Designing a minibinder against a NifU N-terminal domain protein

The surface covered by the binder lay on a NIF system FeS cluster assembly NifU N-terminal domain-containing protein, and much of it was made of loops. A phenylalanine, an isoleucine and a leucine offered nonpolar patches, while a tyrosine, a lysine, a glutamine and stretches of exposed backbone offered polar partners. The binder, a 77-residue minibinder, lay across this surface with two helices.

Target sequence: MQKYSKKVLEHFTKPHNQGKIKNADGVGTVGNPKCGDIMRLYIKVSKDKQGQEIIKDVKFETLGCGAAISTSSMTTDLAKGKTIKQALEITNKSVAEELGGLPTAKMHCSNLAADALHAAIKNYKNKRY

Starting binder sequence: SRRKRELEALLASAKENMEELTEVSEGEMRKYRKKIKDGKNAKKARKELRKVRRNLRNILRLHRARVAELEAEIAAQ

Every structure and every effect on binding described here was computed, not measured. Each round changed the current lead, meaning the best design up to that point. Residues belong to the binder unless identified as the target's.

Round 1. N17L+V24W+E28Y+N55V changed both helices. N17 had rested on target G64 and C65, V24 had met target F12, and E28 had grazed target L9 and T13. N55 had hydrogen-bonded to target Q18 and the backbone of target F12 and T13. The set was predicted to weaken binding greatly and was dropped. No reliable bound arrangement emerged, so lost polar contacts and crowding by the new rings are only possible explanations.

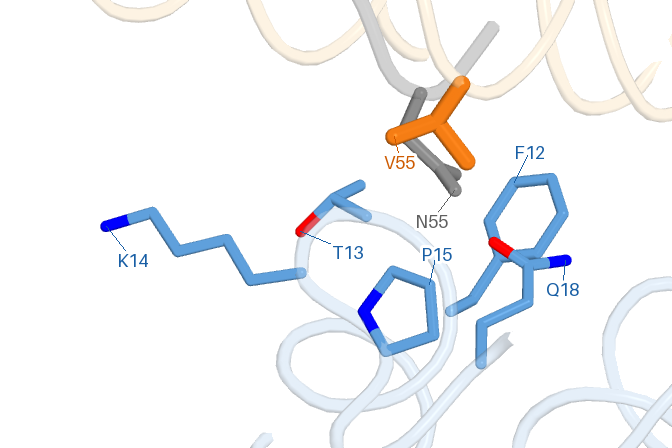
N55V is shown beside target F12, T13, P15 and Q18, with the old side chain gray, the new one orange and the target's residues blue. Only one of the repeated predictions is pictured each time, with dashes for its possible hydrogen bonds; the description keeps to bonds found in a majority of the models.

Round 2. N58Y replaced a residue on helix 2 that had made no lasting contact with the target. The replacement was predicted to strengthen binding, and this design became the current lead. Y58 lay against target Q18 and hydrogen-bonded to target E61. The longer side chain probably bridged a gap that asparagine could not.

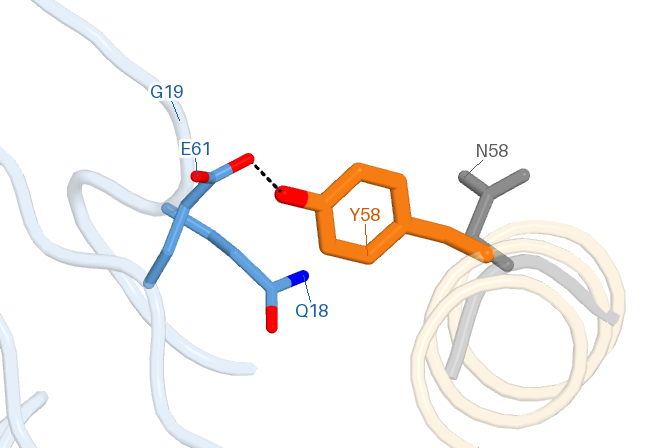
N58Y is shown with target Q18, G19 and E61.

Round 3. In S13A+L21H+T22I+H63F, the old S13 had hydrogen-bonded to the backbone of target C35, L21 had leaned on target F12, and T22 had lacked a steady partner. H63 had touched target L63 and bonded to the backbone of target G64. The combination was predicted to be helpful, and all four replacements were carried forward. H21 kept the contact with target F12 and bonded to the backbone of target G64, while F63 covered target L63 and G64. A13 only brushed target C35, I22 stayed clear, and Y58 lost its bond to target E61. Histidine may have suited a spot where an aromatic ring adjoins exposed backbone, but no replacement could be credited individually.

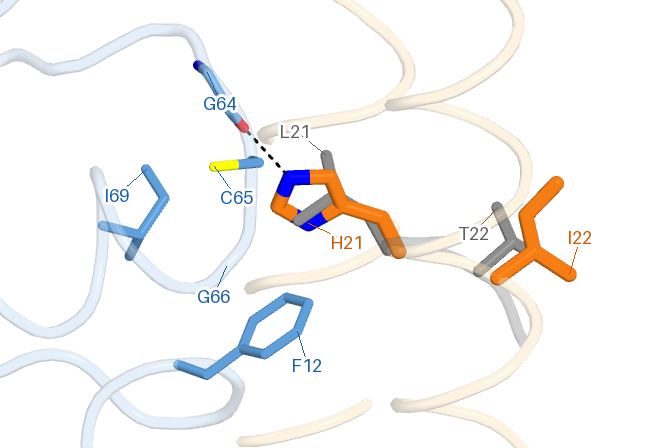
L21H+T22I is shown with target F12, G64 and I69.

Round 4. E20K+V24E+E28D+K51R redistributed charge. E20 had hydrogen-bonded to target Y4 and the backbone of target G66, while V24, E28 and K51 had touched target F12, T13 and K14, respectively. Binding was predicted to weaken sharply, so the current lead stayed. The variant could not be placed on the target with confidence. Lysine's side chain cannot accept hydrogen bonds as glutamate's does, and a charge beside target F12 may also have been costly.

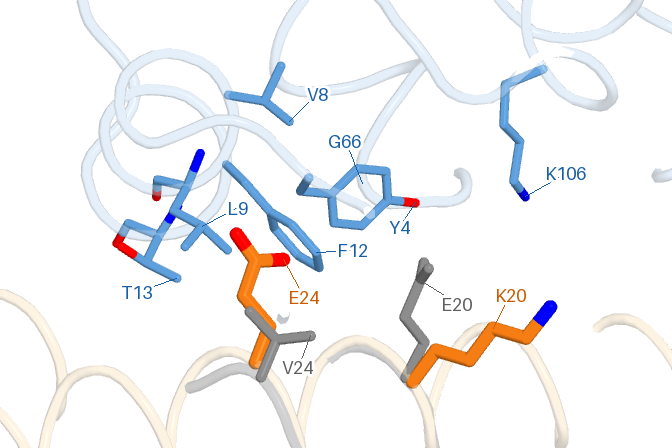
E20K+V24E is shown near target Y4, F12 and G66, with the variant laid onto the earlier design's pose.

Round 5. L10F+V52F+N55H+R66A introduced three rings and shortened an arginine. L10 had skimmed target P33, C35 and G36, V52 had sat against target T13 and K14, N55 had bonded to target F12, T13 and Q18, and R66 had lain along target L63. The set was predicted to be very harmful and was discarded. F10 settled onto target P33, G36, D37 and I38, but F52 lost target K14, H55 made none of the former hydrogen bonds, and A66 scarcely reached target L63. The disruption along helix 2 seemingly outweighed any gain on helix 1.

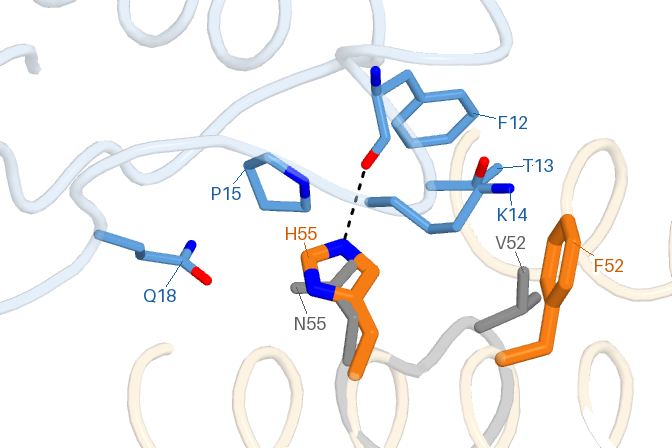
V52F+N55H is shown with target T13, K14, P15 and Q18.

Round 6. L10E put a charge where leucine had lightly touched target P33, C35 and G36. It was predicted to be harmless but no improvement, and was not kept. E10 merely grazed target P33, suggesting a position at the rim where a carboxylate could remain in water.

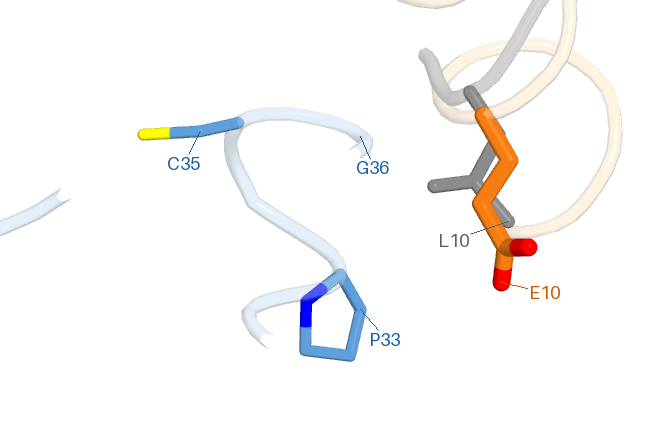
L10E is shown with target P33, C35 and G36.

Round 7. F63D removed the ring that had covered target L63 and G64. Predicted binding stayed about the same, and the current lead retained F63. D63 hardly reached target L63, while H21 and I59 picked up contact with target I69. Either the ring contributed little, or those adjustments made up for its loss.

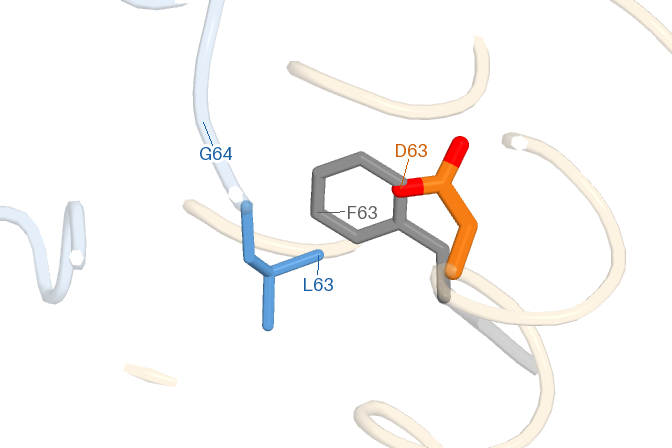
F63D is shown with target L63 and G64.

Round 8. A14V+D38N+I59M+L62R changed two residues without steady target contacts, A14 and D38, along with I59, which had rested on target L63, and L62, which had only brushed it. Together the replacements were predicted to strengthen binding, and the variant became the current lead. M59 reached target I69, and R62 lay along target L63 while hydrogen-bonding to the backbone of target T62. V14 grazed target G36, N38 stayed clear, and N17 gained bonds to target D37 and the backbone of target C35. Longer, flexible side chains may have improved the fit of helix 2, although their effects were not isolated.

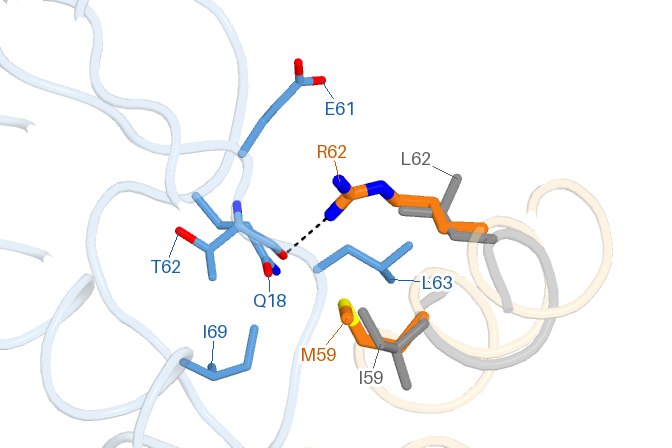
I59M+L62R is shown with target T62, L63 and I69.

Round 9. Before E28A+V52L+F63L+R66K, E28 had skimmed target L9 and T13, V52 had met target T13 and K14, and both F63 and R66 had touched target L63. The set was predicted to be harmful and was left behind. A28 had no steady partner, and the leucine at binder position 63 lacked the ring's contact with target G64, though L52 and K66 kept the old contacts. N17 lost its bonds to target C35 and D37, which may reflect a shift in how the binder sat.

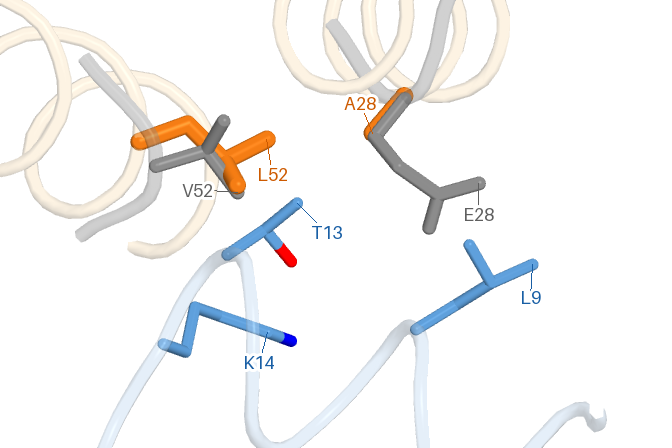
E28A+V52L is shown with target L9, T13 and K14.

Round 10. N17Y enlarged a residue that had bonded to target D37 and the backbone of target C35 while resting on target G64 and C65. This was predicted to weaken binding, so N17 stayed. Y17 preserved those contacts and added packing against target G36 and D37, but M59 lost target I69 and R62 lost its bond to target T62. The ring may have fitted locally at the price of displacing the other helix.

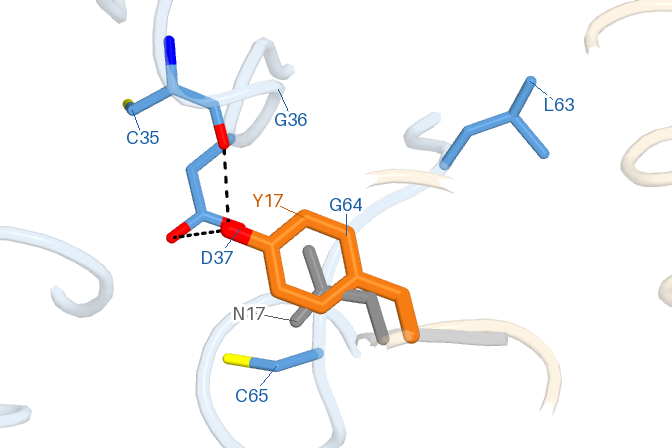
N17Y is shown with target C35, G36, D37, G64 and C65.

Round 11. N17L+E28S+E48Q+N55I altered several polar sites. N17 had bonded to target C35 and D37, and N55 to target F12, T13 and Q18. E48 had formed a salt bridge with target K14, and E28 had grazed target L9 and T13. A severe weakening of binding was predicted, and nothing was carried forward. There was no dependable model of the complex to inspect, but removing hydrogen-bonding groups and a charge pair together was a plausible cause.

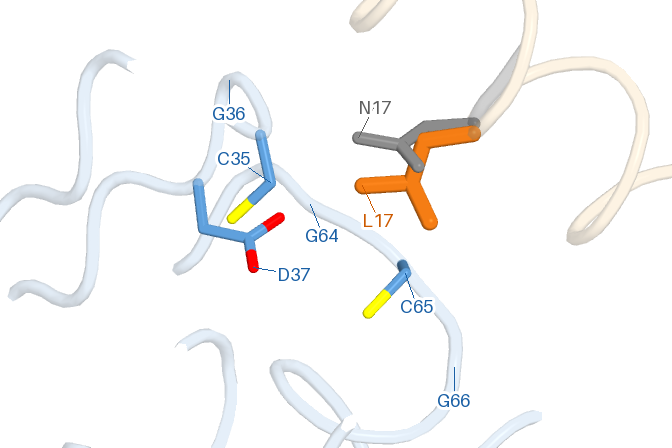
N17L is shown near target C35, D37, G64 and C65, with the variant laid onto the earlier design's pose.

Round 12. N55Y replaced the asparagine that had bonded to target Q18 and the backbone of target F12 and T13. The change was predicted to be neutral, and the current lead kept N55. Y55 gave up those bonds and lay against target P15, Q18 and I69 instead. The hydrogen bonds therefore appeared replaceable, perhaps because the ring buried enough surface to compensate.

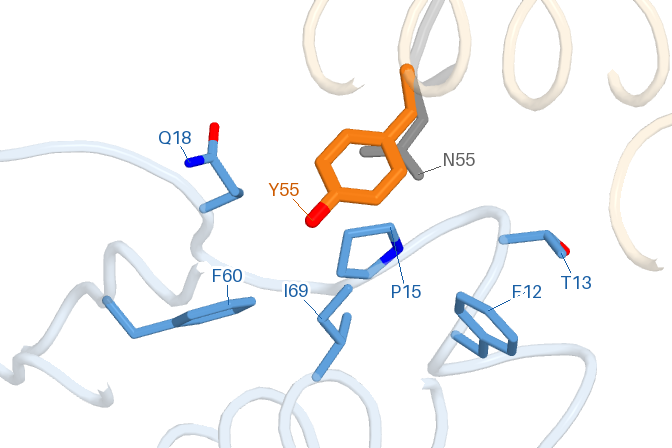
N55Y is shown with target F12, T13, P15, Q18 and I69.

Round 13. In H21M+K34R+N38D+R62K, only the old H21 and R62 had steadily engaged the target. H21 had touched target F12 and I69 and bonded to the backbone of target G64, and R62 had contacted target T62 and L63. The set was predicted to leave binding about unchanged and was not adopted. M21 still met target F12, and K62 formed a salt bridge with target E61, which may have offset the lost backbone bonds.

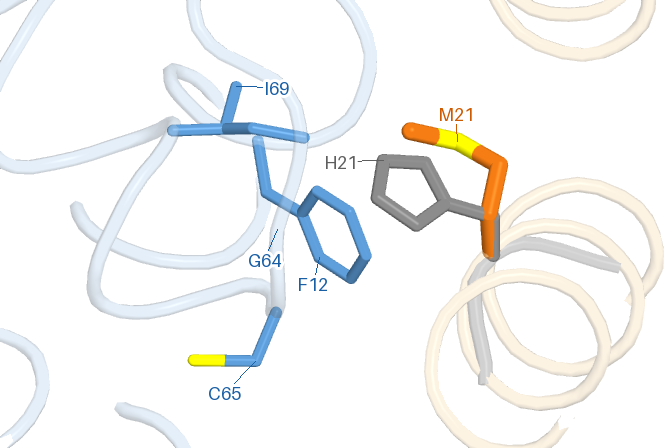
H21M is shown with target F12, G64 and I69.

Round 14. K51Y+V52T+N55S+F63H lay entirely on helix 2. K51 and V52 had touched target K14, V52 and N55 had met target T13, N55 had also engaged target F12, P15 and Q18, and F63 had covered target L63 and G64. The combination was predicted to be harmful and was set aside. Y51 and H63 gained bonds to the backbone of target P15 and G64, respectively, but T52 made only faint contact and S55 kept just the bond to target Q18. A looser fit around target T13 may have cost more than the new bonds supplied.

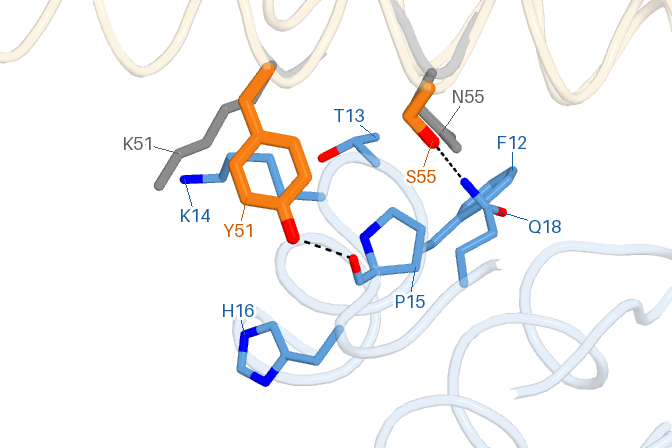
K51Y+N55S is shown with target T13, K14, P15 and Q18.

Round 15. V52H changed the valine seated against target T13 and K14. On its own it was predicted to weaken binding, so V52 remained. H52 touched both residues and hydrogen-bonded to target T13, yet Y32 lost its bond to target K14, and N55 and M59 lost packing on target T13 and I69, respectively. The larger, polar ring probably disturbed its neighbours.

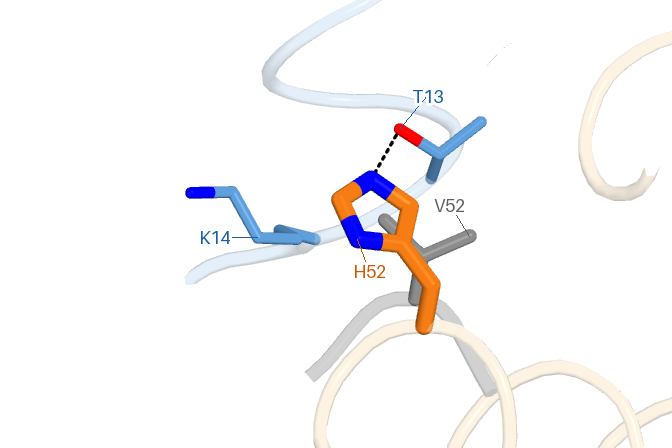
V52H is shown with target T13 and K14.

Round 16. Y58L removed the ring that had lain against target Q18. The replacement was predicted to be harmless, without benefit, and Y58 stayed. L58 only skimmed target Q18, and M59 and R62 lost some packing. The contacts did not explain why this was tolerated.

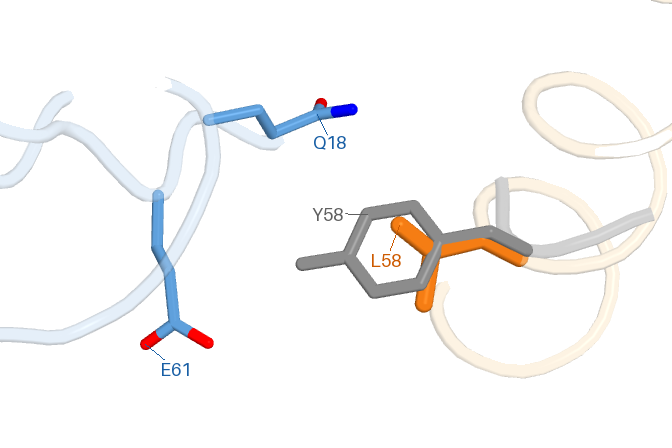
Y58L is shown with target Q18 and E61.

Round 17. E20I+E28D+E48L+F63R replaced three glutamates and a phenylalanine. E20 had bonded to target Y4 and G66, E28 had grazed target L9 and T13, E48 had paired with target K14, and F63 had covered target L63 and G64. The set was predicted to be very harmful and was rejected. No trustworthy placement was found. Nonpolar side chains at 20 and 48 could not have kept the polar contacts, a likely explanation that no single replacement tested.

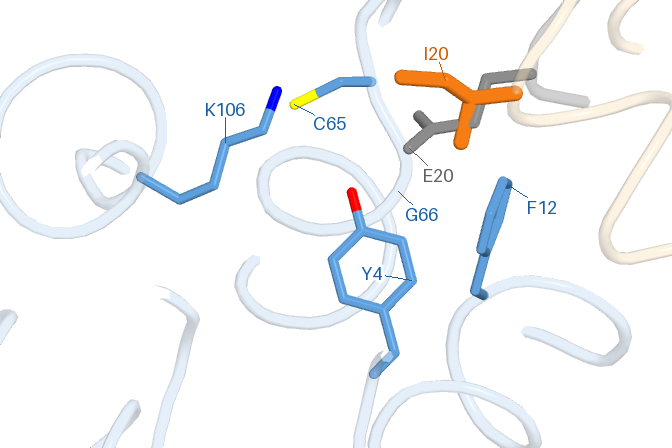
E20I is shown near target Y4, F12 and G66, with the variant laid onto the earlier design's pose.

The best design overall came from round 8. It carried S13A+A14V+L21H+T22I+D38N+N58Y+I59M+L62R+H63F and was predicted to bind far better than the starting design, with a confidently modelled interface.

Final binder sequence: SRRKRELEALLAAVKENMEEHIEVSEGEMRKYRKKIKNGKNAKKARKELRKVRRNLRYMLRRFRARVAELEAEIAAQ

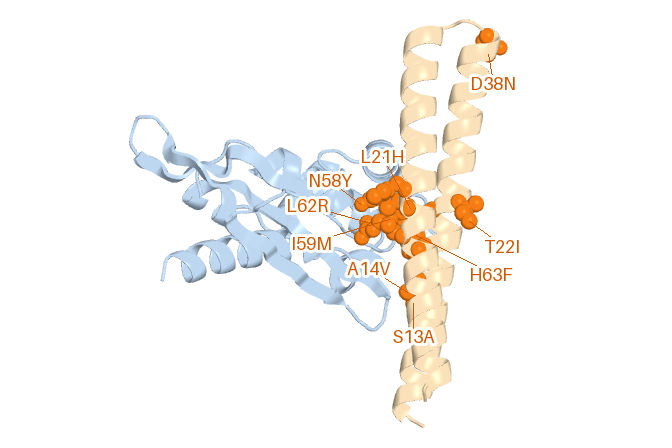
The whole final complex is shown with the target pale blue, the binder pale orange and the side chains that differ from the start as orange spheres.

On helix 1, the predictions favored a compact polar residue at 17, where asparagine bonded to target C35 and D37 and outperformed tyrosine. They also favored keeping E20 beside target Y4 and G66 and V24 against target F12, although those positions were changed only in groups. Position 21 accepted histidine or methionine against target F12.

On helix 2, the predictions favored a small nonpolar valine at 52 against target T13 and K14, with acidic E48 nearby, though E48 was never changed alone. Position 55 was served by either asparagine's hydrogen bonds or tyrosine's packing. At 58, tyrosine improved on asparagine, and leucine did about as well as tyrosine. The long side chains M59 and R62 arrived within a helpful group and reached target I69, T62 and L63, while positions 10 and 63 each tolerated an acidic residue.

The predictions argued against bulky rings at 17 or 52, and against sets of replacements that removed E20 or several polar contacts at once. They also favored judging a replacement by the whole interface, since a side chain that gained contacts of its own could leave other residues with fewer.